Mutations in a minibinder directed at the lactonase YvrE

The target was the sugar lactone lactonase YvrE from Rhodobacterales.

Target sequence: MTYDIVDALFVPLTQTRAKLGESPVWSDAHDAIWWVDIQGHKVLRTTLAGETQAWTTPEMPGFVQCIGRDVFIGMQSGIFVFDDQAATFHKVAPLYLENQRFNDACTDAQGRIWAGTMDIDNQHANGVLYLFDPAALTLTSKAEGSRTINGLAWDNRNQRLFFSDSHPSIQTVWTVKINQHDTMSPRTVFARFDDLSGRPDGAAIDAKGRYWIAGVGGGAIYCFEPDGTLGTKYNVPFQSPTKPAFVPPDNHAMVLTSFTDNGDDGKLGIYRGDL

Starting binder sequence: MAPFRAPPGLTPEQRERYRRRARRYFERKAARRGGRMPEGVDPAVAQWYFERRGALPSAAELLAED

Co-folded model of the target and the binder:
Amino acid sequence: MTYDIVDALFVPLTQTRAKLGESPVWSDAHDAIWWVDIQGHKVLRTTLAGETQAWTTPEMPGFVQCIGRDVFIGMQSGIFVFDDQAATFHKVAPLYLENQRFNDACTDAQGRIWAGTMDIDNQHANGVLYLFDPAALTLTSKAEGSRTINGLAWDNRNQRLFFSDSHPSIQTVWTVKINQHDTMSPRTVFARFDDLSGRPDGAAIDAKGRYWIAGVGGGAIYCFEPDGTLGTKYNVPFQSPTKPAFVPPDNHAMVLTSFTDNGDDGKLGIYRGDL
Amino acid sequence: MAPFRAPPGLTPEQRERYRRRARRYFERKAARRGGRMPEGVDPAVAQWYFERRGALPSAAELLAED
């Protein structure tokens, strides 16, 4: 079994550094990348020219997702919409997360947000996968019993949801099918990290249906073919990448969040090489 | 759930009708999409949210007779 290895020279996109950078998403409406610093209690907006604006969140943010011009932030007391012109946060889906936080999220093709929670102390398998529908402000529990929900991505080409559990005892990525009633099929193993560097963290799907996932603590991003075959390992210039996101033009460039760990400084990197 | 906040300039009767119809509108919208609004959503926030998206009927539309 062989796969390609590429040294991907991510360079800093901005001078801003995060304690725990996460959840980068491109917004056409804002012509910018939205991301969070979970431990720094900030939501940030960074242009491709590297200009960054940041706002202090009222609670620990776990994710940011964009639907049109709306900016949604998962925080400890629920899901908020952020009005960036007024710099105000509005709770649109209350959910009290006792000793938990949101960790990862993705948007599906219907404009809904799939979001996972985790136990802050990593002691309990009480993580929940939620489905949030911004069109009606509904929030529904879809799966329970995870430790560290990560790797969320919607694969529109194959009509499936990716999710993982990053916990060291699990380190597995699964797929599920979602039927017309939003019922999840039994999960299917897609990839295991037992023989890969790092643990499965945030992910994205490219235009070819390939699954890209950060190996946090392993200094790498992995690109999997739709069938689960590892095609390419990208070595990155920091040990703790957290989540990739594709950005213009034509989604041929990639940004990558990271956090401060083991000599890393929590940069937001950009790679404009071949993907 | 707290009552929806009616816009200024309505009579007391119009304000009560607005609140009732706005609540029903949100409940029907959630049900049509297979879910329920989370408990404890501030109706003023929900109203503000749907208005900024152009997804809430105006006060005139909510107060109109069928």

Every structure and binding outcome described here was predicted by computation, and none was measured.

Introducing K29->E + A46->P into the binder sharply lowered its predicted affinity. K29, in the first helix, had rested against target A136, while A46, in the second, had grazed target L137. The variant could not be placed reliably on the target, so its contacts were unknown. Proline may have distorted the second helix, but the charge reversal could also have contributed. The starting design remained the baseline.

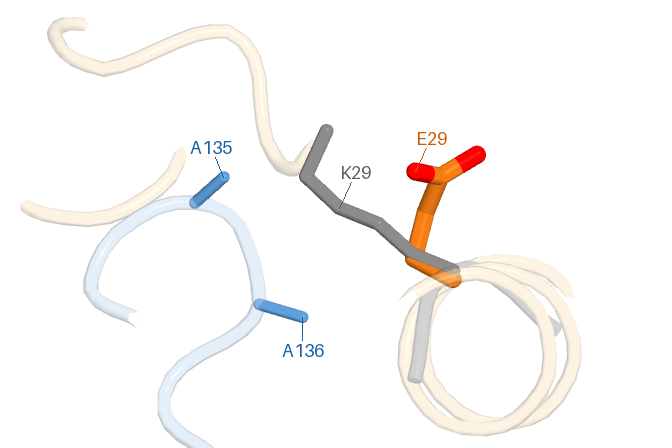
Binder K29->E, superimposed on the earlier pose, near target A135 and A136, with the old side chain gray, the new one orange and target residues blue. Here and below, any dashes link polar atoms that lie close in one sampled model; the description keeps to bonds found in a majority of the models.

In terms of predicted binding, F26->M + K29->L was an improvement over the baseline. Binder position 26 had no lasting contact with the target before or after. L29 lay against target A136 as lysine had, and binder M37 gained contact with target L137. Leucine plausibly suited the small nonpolar alanine better, although its effect could not be separated from that of M26. Both mutations were carried forward.

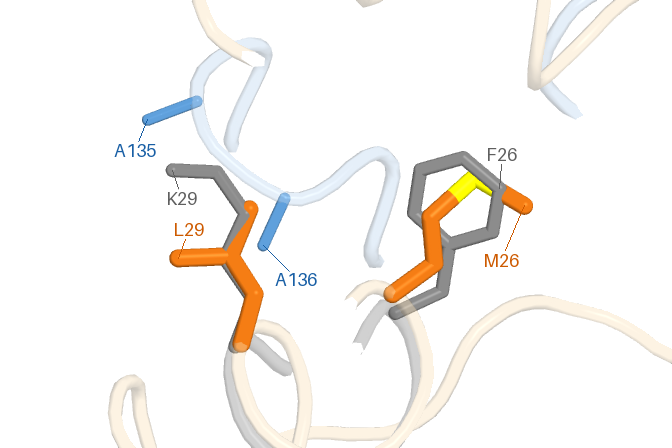
Binder F26->M and K29->L, shown with target A135 and A136.

A30->L + R33->E appeared to have little effect on modelled binding. Binder A30 had only brushed target A136 and T138, whereas the larger leucine settled against A136 and L137. E33 stayed against target A135 and A136 but gave up arginine's salt bridge to D133. Other contacts shifted in both directions, so gains may have offset losses. Neither mutation was kept.

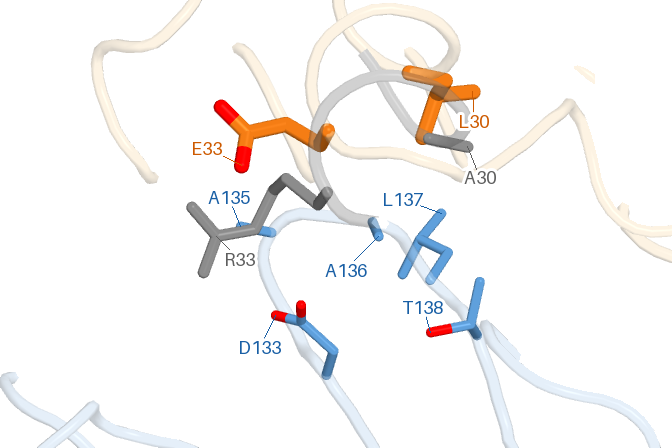
Binder A30->L and R33->E beside target D133 and A135 through T138.

Introducing R33->Y + G40->K left the computed affinity about where it was. Binder Y33 replaced the salt bridge to target D133 with a hydrogen bond, and K40 reached target P94, which glycine had scarcely met. Among other shifts, binder P38 left target A93 and P94 for T138. A neutral hydrogen-bond donor thus seemed tolerable opposite D133, at least in this pairing. The baseline stood.

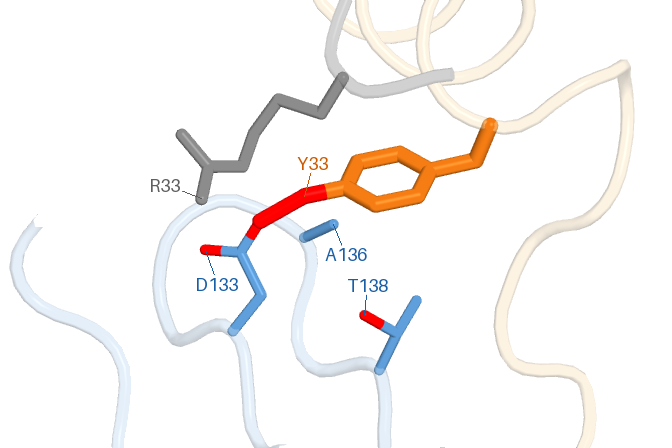
Binder R33->Y, with the old binder superimposed on the new pose, near target D133, A136 and T138.

In terms of predicted binding, R33->E + A46->R was a step backward. Binder E33 put a negative charge close to target D133, where there had been a salt bridge, and R46 made no more of target L137 than alanine had. Binder L29 also lost touch with target A136. Charge repulsion was a plausible cost, but E33 had been tolerated alongside L30, so the accompanying mutation probably mattered too. The variant was set aside.

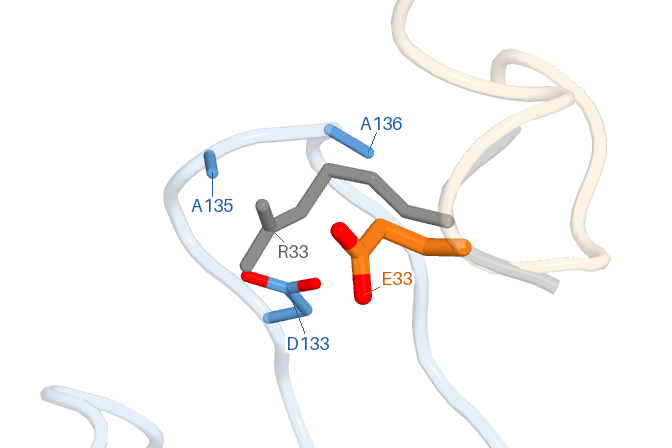
Binder R33->E beside target D133, A135 and A136.

R36->Y + V45->I appeared to impair modelled binding. In the binder's loop, tyrosine stayed at the fringe of target T138 and L139, much as arginine had. I45 kept valine's contact with target H90 and added V92, while binder P38 took over from M37 against target L137. These contacts did not explain the decline, and the baseline was unchanged.

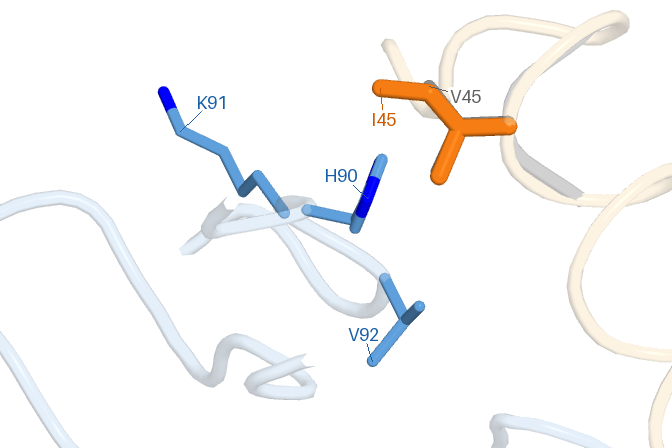
Binder V45->I beside target H90, K91 and V92.

Introducing P3->S + V41->F greatly raised the predicted affinity. Neither residue at binder position 3 engaged the target consistently, and F41 only skimmed target P94, on which valine had rested. The contacts therefore offered no explanation for so large a gain. The aromatic ring might have steadied the binder's loop, but neither mutation was tested alone. Both entered the baseline.

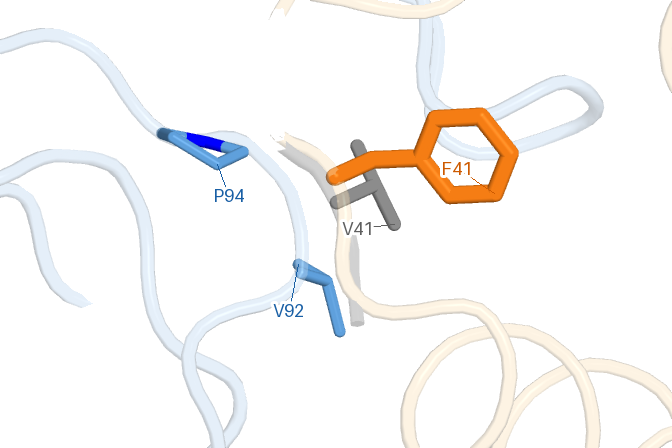
Binder V41->F near target V92 and P94.

In terms of computed binding, M37->P + F50->K was a large step backward. Binder M37 had lain against target L137, and F50 had covered A136 and L137. No dependable arrangement of the new complex emerged. Lysine would be poorly suited to this nonpolar patch, and proline might have reshaped the loop, so either could have been responsible. Both were discarded.

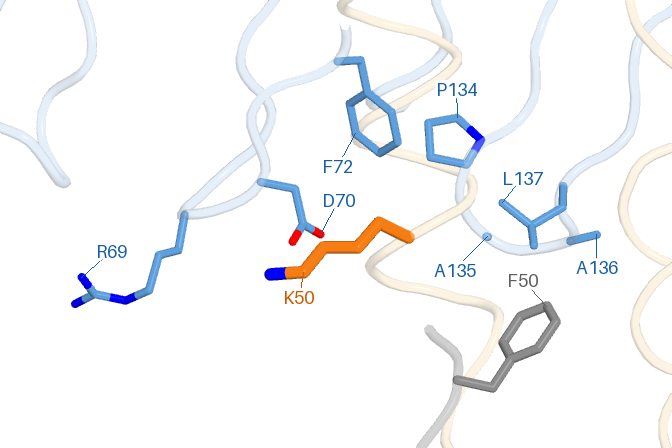
Binder F50->K, superimposed on the earlier pose, near target D70, F72 and P134 through L137.

R33->V + W48->S appeared to weaken predicted binding. The short V33 could not replace arginine's salt bridge and hardly reached target D133, A136 or T138. Binder W48 had spread over target V81 and H90, whereas serine held no stable contact. Its helix neighbours also suffered, including R52, which lost its salt bridge to target D83. The smaller side chains seemed to loosen the hold of both helices, and the baseline was retained.

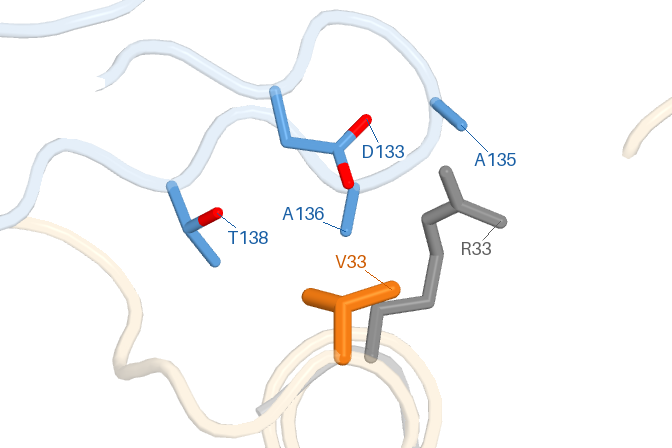
Binder R33->V near target D133, A135, A136 and T138.

Introducing W48->F + R53->F lowered the expected affinity by a wide margin. The mutations shrank the ring that had met target V81 and H90 and removed the charge that had paired with target D70. The variant's position on the target was too uncertain to assign contacts. Phenylalanine is a poor partner for a carboxylate, but the loss of tryptophan's broad surface may have counted as well. The variant was dropped.

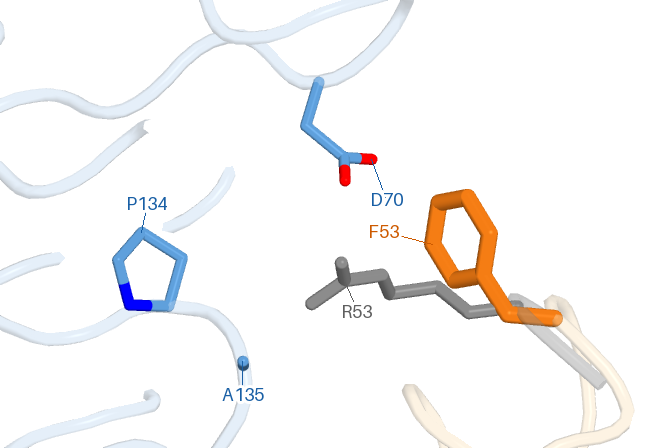
Binder R53->F, superimposed on the earlier pose, near target D70, P134 and A135.

In terms of modelled binding, R36->S + L56->F improved on the baseline. Binder S36, like arginine, only brushed target T138 and L139, and position 56 had no persistent target contact in either form. Binder F50 gained contact with target A135, while some other packing, including that of binder M37 on target L137, disappeared. Any benefit was presumably indirect, since the contacts gave no clear cause. This variant became the baseline.

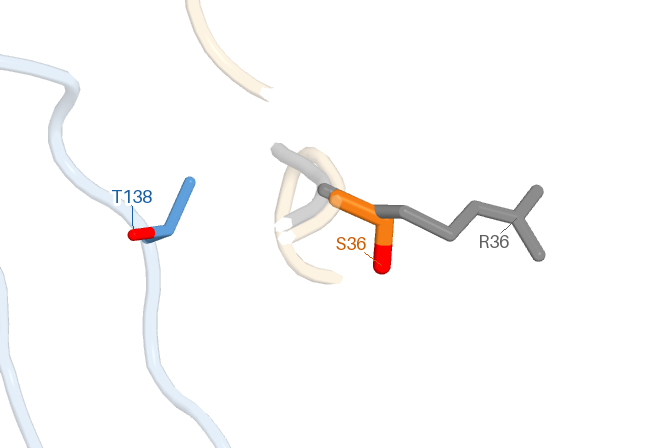
Binder R36->S near target T138.

V45->Q + F50->R appeared to impair predicted binding severely. Binder Q45 traded valine's packing on target V92 for contact and a hydrogen bond with H90. R50 still met target L137 and hydrogen-bonded to the backbone of A135, but it lacked phenylalanine's packing on A135 and A136. Binder Y49 also moved its hydrogen bond from the target's P134 backbone to D70. The new polar bonds apparently did not repay the loss of nonpolar contact, and neither mutation was adopted.

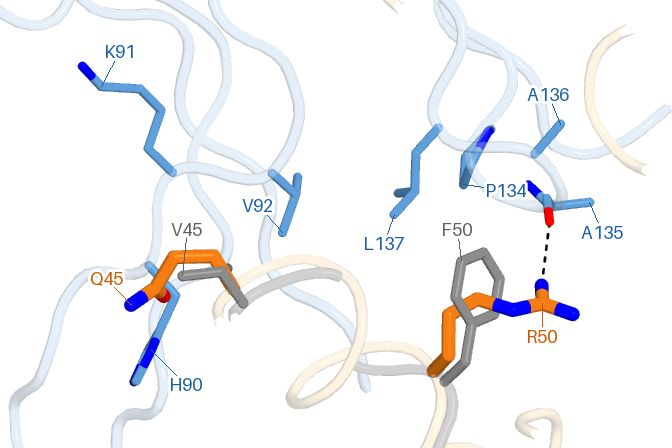
Binder V45->Q and F50->R with target H90 through V92 and P134 through L137.

Introducing R33->H + F41->L roughly preserved the computed affinity. Binder H33 offered target D133 a hydrogen bond in place of the salt bridge, as tyrosine had done. F41 rested on target P94 in this baseline, and leucine extended that contact to V92 and L137, while binder V45 lost its own contact with V92. The packing seemed merely to have been redistributed, and the baseline stayed.

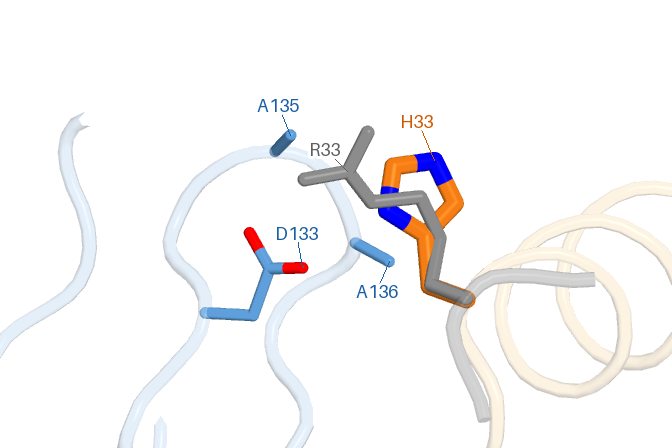
Binder R33->H beside target D133, A135 and A136.

In terms of predicted binding, S36->R + P38->A was neither a gain nor a loss. The restored binder R36 remained peripheral to target T138 and L139, and A38 kept proline's contact with target A93 but not with P94. This hinted that the earlier gain owed more to F56 than to S36, although the simultaneous change at position 38 left that uncertain. The variant was not carried forward.

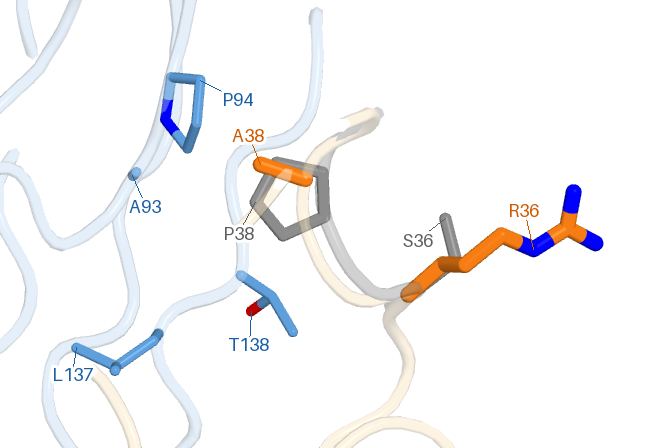
Binder S36->R and P38->A with target A93, P94, L137 and T138.

The best design overall carried P3->S + F26->M + K29->L + R36->S + V41->F + L56->F. It was predicted to bind far better than the starting design, and its interface was modelled with confidence.

Final binder sequence: MASFRAPPGLTPEQRERYRRRARRYMERLAARRGGSMPEGFDPAVAQWYFERRGAFPSAAELLAED

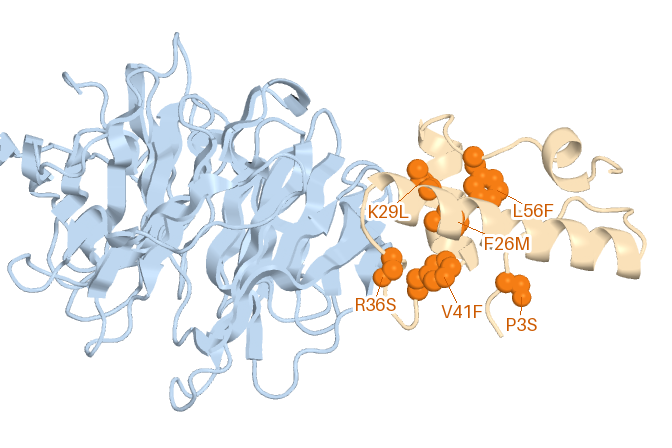
The whole final complex, with the target pale blue, the binder pale orange and side chains that differ from the start as orange spheres.

The predictions favored a binder whose second helix presented a largely nonpolar face: V45 against target V92, W48 over V81 and H90, Y49 among F72, V92 and L137 with a hydrogen bond to the P134 backbone, and F50 across A135 through L137. Beside this face, the positive binder residues R52 and R53 paired with target D83 and D70, respectively. On the first helix, the favored design had nonpolar L29 against target A136 and R33 opposite target D133, where tyrosine or histidine was also tolerated. In the binder's loop, P38 and F41 covered target A93 and P94, and variants with alanine at 38 or leucine at 41 fared about as well.

The predictions disfavored variants that put a charge at binder position 50, shrank W48, removed the charge of R53, or combined an acidic residue at 29 with a proline in the second helix. Variants that replaced V45 or A46 also did worse. Because mutations came in pairs, these cautions applied most firmly to the combinations tried. Each predicted gain included a mutation with no steady target contact, so positions away from the interface also deserved attention.